Sequence changes in a minibinder against a Plasmodium longin domain-containing protein

The target was a longin domain-containing protein from Plasmodium.

Target sequence: MCDAVLLCRVSDGLTLVETNSETKNMSHKFELKKLCKKLETFPKLSTIASNQFNYHFLIDNGIAYIAVFPLSYPKKLAFLFLNDICKQFNEELMIQYGTHSIDYRSIIETIEKPYSFIKFGMLSAYIY

Starting minibinder sequence: NSSSSSEGSRLRARLLVIIARAYARAGMFSEAEERFIKENHDAVNSEESAEKFLKGLKKAKKAEMTPEQRKRFEAAQ

The predicted pose of the binder on its target:
């Protein structure tokens, strides 16, 4: 299962949206925060492996789409999942703004505070 | 600048909904949760409506839990 999803602004690593509602292991949050300071150096697709998790990154248009999966979860499926998020967002922007593109990147750059859905629960919680 | 900040909040609220839909399409939600997302995703366009959406999604999750699963879920919150 996906342990967390995090969307960050590439320019400074500011959290835009996150789904990690609870983590017994705070190490991946600390590692992600450190990695998010270096997003400008990341390629479009990348994976960083830790002892327990893969961190998958998709970079598009100034946004980093990041997912945390167990090592056993296939990388191809994780990238399909991230691409789905990215594609949906781009499609909504096209529908909402049409051919008169508002540079949503400039809007994202004006965000001053992170928006966290720490209580997202279901998206990051295991139920056994 | 308040106009730009308001649009940033709207875009983040839409990103939340998009993530929830992607979770559902990847099979990470129950049928009750998937139904809730389908019925309610269009109304989410602010931080306030996003919080209401999350509460509703959590309620849909709990509706399909056993008492033991619910107890464990609530203890983890």

All structures and binding effects described here were computed, and none was measured in an experiment.

Methionine in place of the binder's Ile19 was predicted to bind far worse than the parent sequence, meaning the best design at that point, here the starting one. Ile19 lay in the binder's first helix and packed against target Val5, Leu7 and Thr19, all in strands, and against Ile85 in a helix. With methionine, the binder could not be placed reliably on the target. Methionine is also hydrophobic, but it is longer, unbranched and more flexible, which suggests that this site depended on shape as well as nonpolar character. The change was dropped.

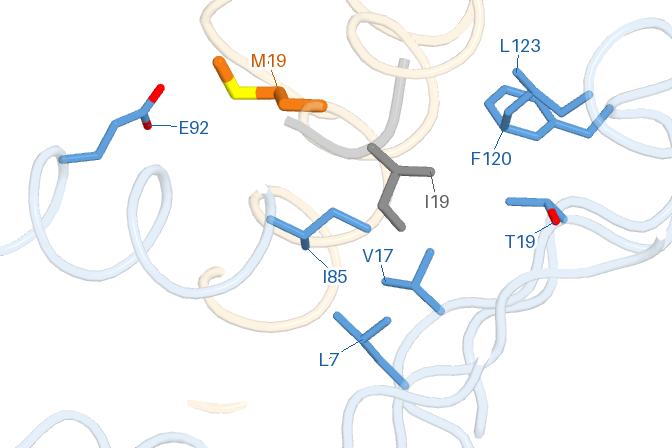
Methionine in place of Ile19, overlaid on the parent's pose near target Val17, Leu7, Thr19 and Ile85, with the old side chain in gray, the new one in orange and target residues in blue. Here and below, any dashes link polar atoms that lie close in one sampled model; a bond that most other predictions lack is treated as absent in the text.

Lysine in place of Glu33 was computed to be highly unfavorable. This glutamate, in the binder's second helix, had no persistent contact with the target, yet the variant gave no dependable model of the complex. The contacts did not explain the result, and the parent sequence was retained.

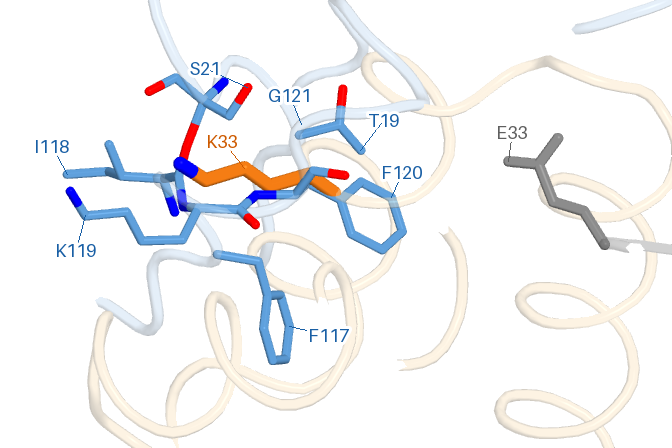
Lysine in place of Glu33, overlaid on the parent's pose, with target Phe117, Ile118, Lys119 and Phe120.

With glutamate in place of Ile19, the binder was predicted to bind much worse. The isoleucine's packing against target Val5, Leu7, Thr19 and Ile85 gave way to an uncertain binding arrangement. A carboxylate at this position would probably have to shed its water among largely nonpolar side chains, with no opposite charge to compensate. Isoleucine stayed.

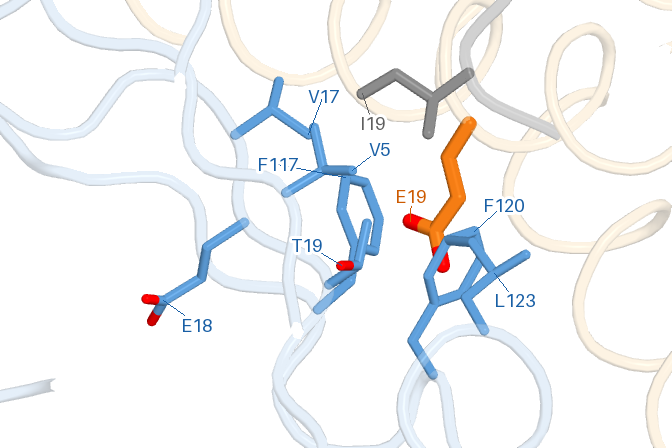
Glutamate in place of Ile19, overlaid on the parent's pose, with target Val5, Val17, Thr19 and Phe120.

Arginine in place of Glu33 was computed to be strongly unfavorable and was not kept. As with lysine, no trustworthy complex emerged, although there had been no lasting target contact to lose. Both substitutions reversed the charge, so they may have disturbed interactions within the binder or its longer-range electrostatics with the target. The models established neither explanation.

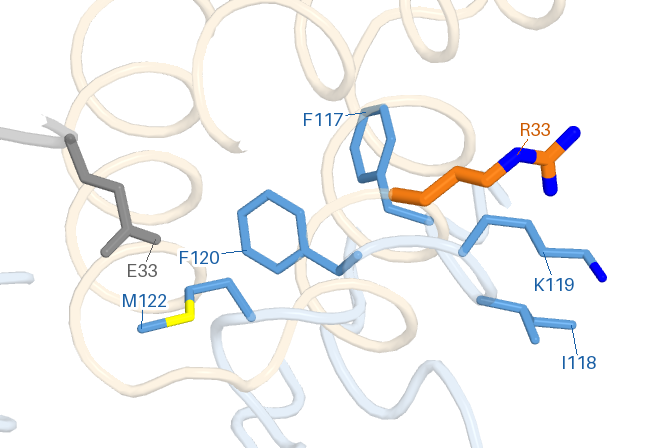
Arginine in place of Glu33, overlaid on the parent's pose, with target Phe117, Lys119, Phe120 and Met122.

A variant with aspartate in place of Ile19 was predicted to bind far worse. Where isoleucine had rested between the target's strands and Ile85, aspartate left the binder without a well-defined position. Aspartate holds its charge close to the backbone, offers little nonpolar surface and is a poor helix former, any of which could have contributed. The parent sequence was unchanged.

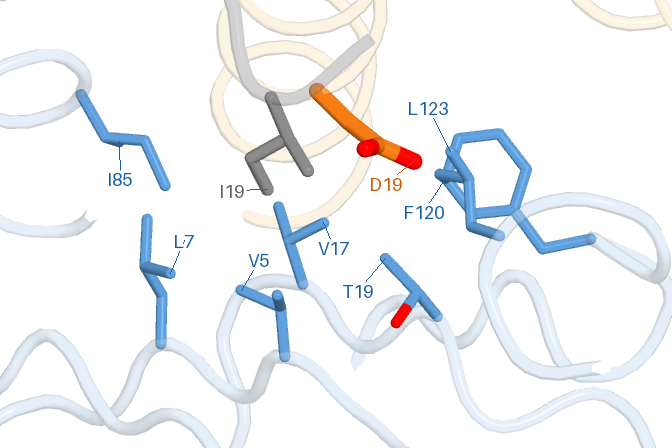
Aspartate in place of Ile19, overlaid on the parent's pose, with target Val5, Leu7, Val17, Thr19 and Ile85.

Glutamine in place of Leu11 was computed to be very unfavorable. The leucine, early in the first helix, had packed against Phe89 in a target helix. Glutamine only grazed target Tyr97, and the binder moved to a different position on the target. A polar amide is a poor substitute for leucine against an aromatic ring, and the shift suggested that this hydrophobic contact had helped to seat the helix. Leucine was retained.

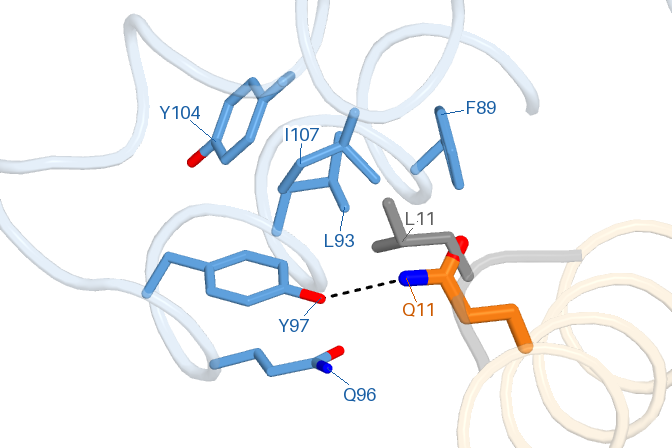
Glutamine in place of Leu11, with target Phe89, Leu93, Tyr97 and Ile107.

Glutamine in place of Arg12 was predicted to bind better. The arginine, also in the first helix, had lain against target Leu16, Val17, Ile111 and Tyr115 and made a hydrogen bond to the backbone of target Lys113. Glutamine kept that bond and the packing on Ile111 and Tyr115. It no longer packed against target Leu16 and Val17, but formed a new hydrogen bond to the backbone of Leu16, a strand residue. Elsewhere, the binder's own Leu16 lost its contact with target Phe120.

The glutamine amide can both donate and accept hydrogen bonds, which plausibly suited a site where the target offered backbone groups. Arginine had formed no salt bridge here, so removing its charge may have cost little. This variant became the parent sequence.

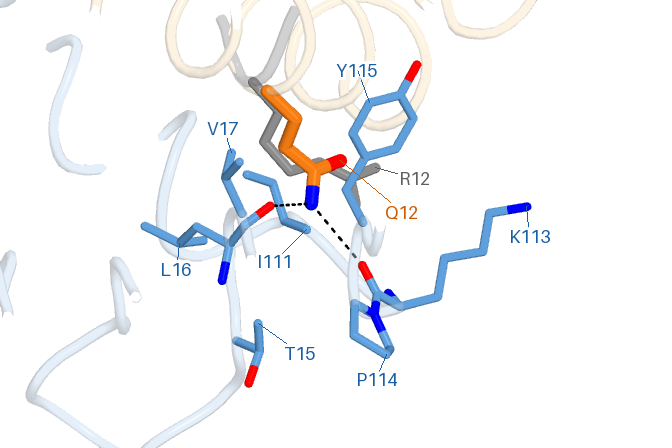
Glutamine in place of Arg12, with target Leu16, Val17, Ile111, Lys113 and Tyr115.

Serine in place of Ile19 was computed to be severely unfavorable relative to the new parent sequence, in which the isoleucine contacted target Val5, Leu7, Val17 and Ile85. Again no reliable complex was obtained, and the change was discarded. Serine is small and polar and would probably leave this hydrophobic site underfilled. Because neutral serine and nonpolar methionine had fared as poorly as the two acids, charge alone could not account for the pattern. The simplest inference was that the site required the particular bulk and branching of isoleucine.

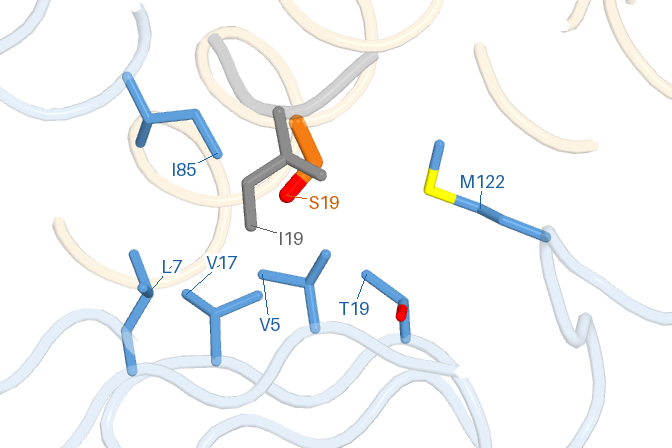
Serine in place of Ile19, overlaid on the parent's pose, with target Val5, Leu7, Val17 and Ile85.

Proline in place of Glu31 left predicted binding about the same. Neither residue made a sustained contact with the target from this position in the second helix. Proline often disrupts helices, but it was apparently accommodated here. The result also showed that not every glutamate in this helix was as sensitive as Glu33 had appeared, although the replacements differed. The change was not carried forward.

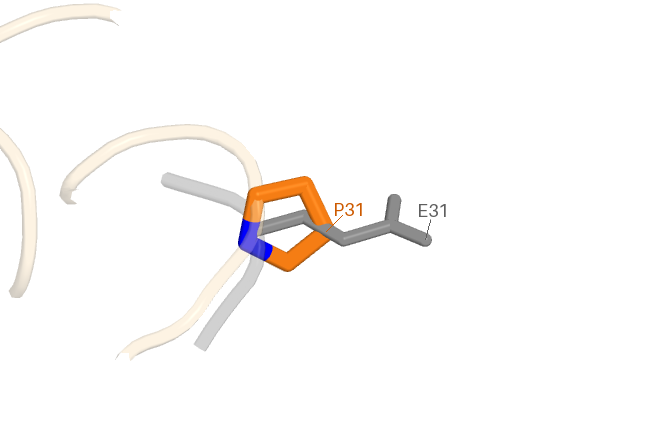
Proline in place of Glu31, with no target residue near enough to be drawn.

Tyrosine in place of Lys55 was computed to be essentially neutral. The lysine, in the binder's third helix, did not consistently touch the target, and neither did the tyrosine. An aromatic ring can add useful packing when it finds a partner, but this one evidently found none. The parent sequence kept its lysine.

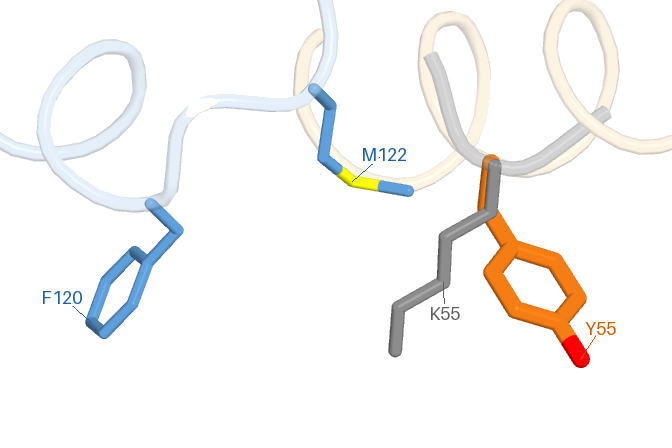
Tyrosine in place of Lys55, with target Phe120 and Met122.

The variant with glutamine in place of Arg72 was predicted to bind about as well as the parent sequence. From the fourth helix, arginine had only brushed Tyr128, the target's C-terminal residue, and the shorter glutamine made no regular contact. That marginal interaction therefore seemed to contribute little. The change was not adopted.

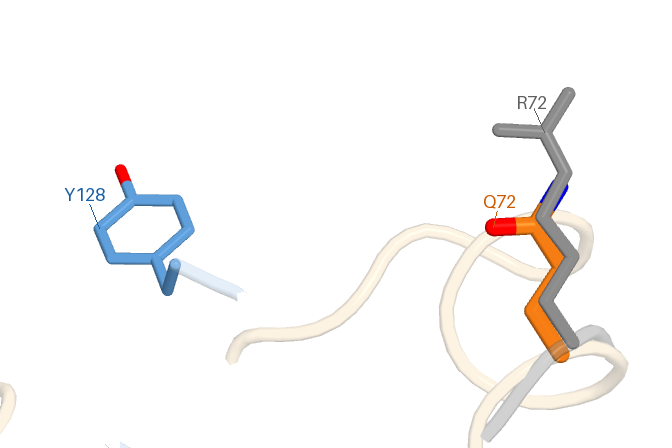
Glutamine in place of Arg72, with target Tyr128.

Proline in place of Ser4 was computed to be favorable. This position lay in the loop preceding the binder's first helix, and both serine and proline packed against target Thr110. The proline ring restricts the backbone and presents a nonpolar surface, so it may have steadied a flexible, serine-rich segment against the threonine. The variant also gained a contact far along the chain, between binder Phe73 and target Tyr128. The contacts did not show how the two effects were linked or which mattered more. This variant, carrying both Pro4 and Gln12, became the parent sequence.

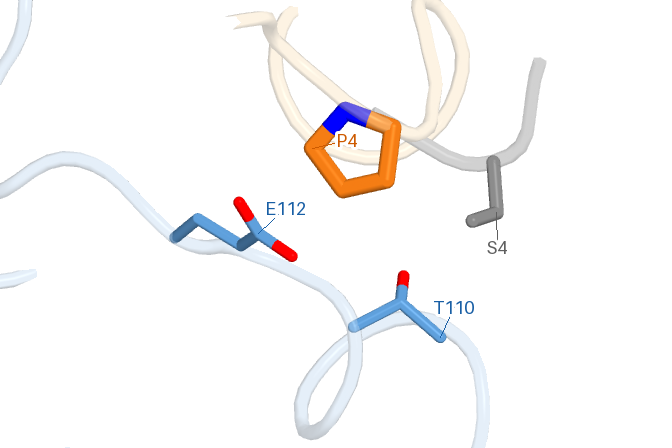
Proline in place of Ser4, with the previous binder overlaid on the new pose, beside target Thr110 and Glu112.

Valine in place of Phe73 was predicted to bind worse. The phenylalanine, in the fourth helix, had packed against target Tyr128, whereas valine had no steady partner on the target. Binder Leu11 picked up a contact with target Leu93, which did not make up the difference. Valine presumably lacked the reach and broad flat face needed to meet the tyrosine, and it also favors helices less. Phenylalanine was kept.

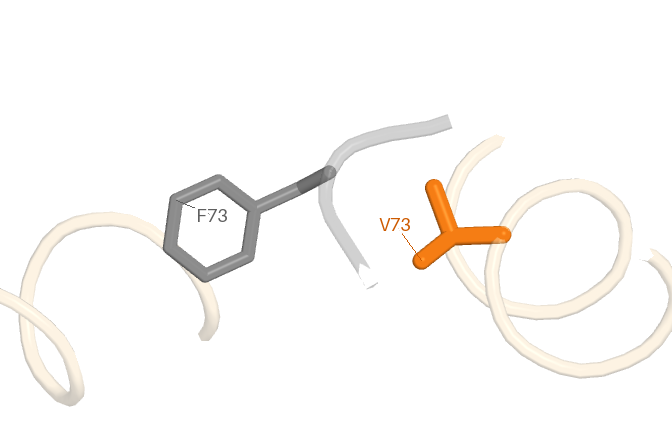
Valine in place of Phe73, with the previous binder overlaid on the new pose and no target residue close enough to be shown.

With asparagine in place of Arg21, the computed effect was unfavorable. The arginine, in the first helix, had both packed against and hydrogen-bonded to Gln88 in a target helix. Asparagine can also form hydrogen bonds, but it was probably too short to bridge this gap and made no consistent contact. Binder Arg14 gained packing against target Glu92, while the contact between binder Phe73 and target Tyr128 disappeared, so the cost may not have been entirely local. The parent sequence was retained.

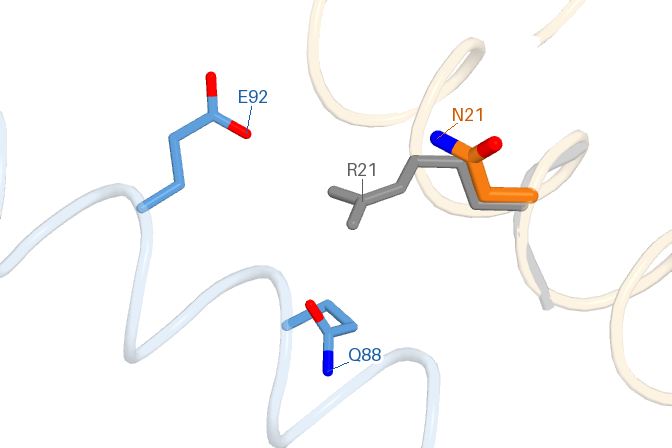
Asparagine in place of Arg21, with target Gln88 and Glu92.

Lysine in place of Arg25 was predicted to bind worse and was set aside. Arginine, late in the first helix, had formed a salt bridge with Asp84 in a target helix, and lysine preserved it. Elsewhere, binder Phe29 gained a contact with target Phe120, and binder Phe73 lost its contact with Tyr128. The local contacts alone did not explain the decline. One possibility was that the flat guanidinium group of arginine, which can engage both oxygens of a carboxylate, held the aspartate better than the lysine amine did.

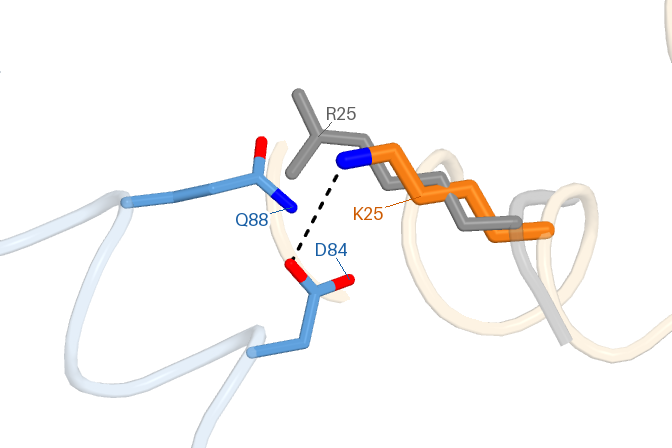
Lysine in place of Arg25, with target Asp84 and Gln88.

Methionine in place of Arg25 was computed to be strongly unfavorable. The salt bridge to target Asp84 was lost, leaving only glancing contacts with Asp84 and Gln88, and binder Phe73 again lost contact with Tyr128. Since that distant contact had also vanished with lysine, the larger penalty here most likely reflected the missing positive charge. Methionine offered a long side chain but nothing to pair with the aspartate. Arginine remained in the parent sequence.

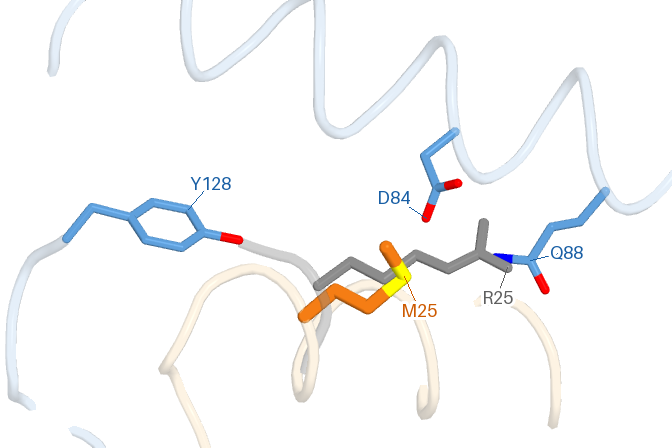
Methionine in place of Arg25, with target Asp84, Gln88 and Tyr128.

Methionine in place of Leu15 was predicted to bind worse. From the middle of the first helix, leucine had packed against target Leu7, Val17 and Phe89. Methionine kept all of these contacts and also reached target Leu16, so lost contacts could not explain the outcome. Branched leucine may have fitted the site more snugly, or the more flexible methionine may have been costlier to hold in place. The change was not kept.

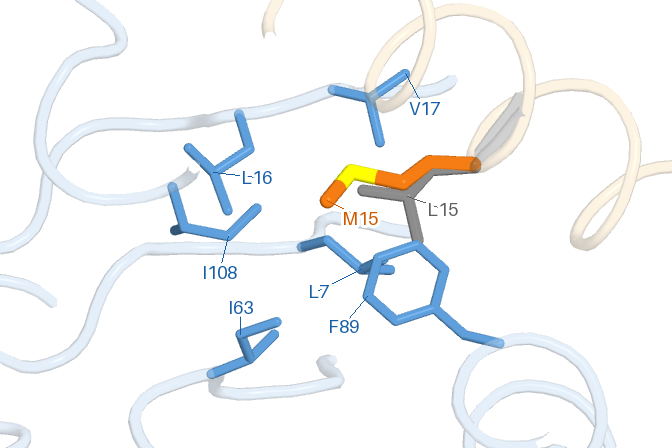
Methionine in place of Leu15, with target Leu7, Leu16, Val17 and Phe89.

The best design overall carried proline in place of Ser4 and glutamine in place of Arg12. It was predicted to bind far better than the starting design, and its interface was modelled with confidence.

Final minibinder sequence: NSSPSSEGSRLQARLLVIIARAYARAGMFSEAEERFIKENHDAVNSEESAEKFLKGLKKAKKAEMTPEQRKRFEAAQ

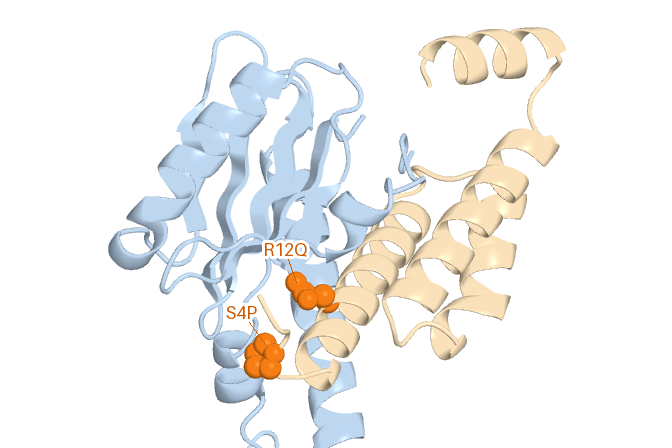
The final complex, with the target in pale blue, the binder in pale orange and the side chains that differ from the starting design as orange spheres.

Taken together, the predictions favored a binder whose first helix laid branched hydrophobic side chains against target Val5, Leu7, Val17, Ile85 and Phe89. Ile19 tolerated none of the replacements tried, and leucine was preferred to methionine at position 15. Position 11, which contacted target Ile107 in the final model, favored leucine over glutamine. Binder Ile18, Ala22, Tyr23 and Met28 extended the packing, and Glu7, Arg10 and Arg14 made polar contacts with target Tyr97 or Glu92, but these positions were not varied.

Around that core, the predictions favored glutamine at position 12 to hydrogen-bond with the backbone of target Leu16, arginine at 21 to reach Gln88, and arginine at 25 to pair with Asp84. They also favored proline at position 4 against Thr110 and the aromatic ring of Phe73 against Tyr128. They argued against polar, charged or more flexible residues at the hydrophobic positions tested, against shortening Arg21 or Phe73, against replacing Arg25 even with lysine, and, for reasons the contacts did not reveal, against a positive charge at position 33. The changes tried at positions 31, 55 and 72, which had little or no contact with the target, made no clear difference to predicted binding.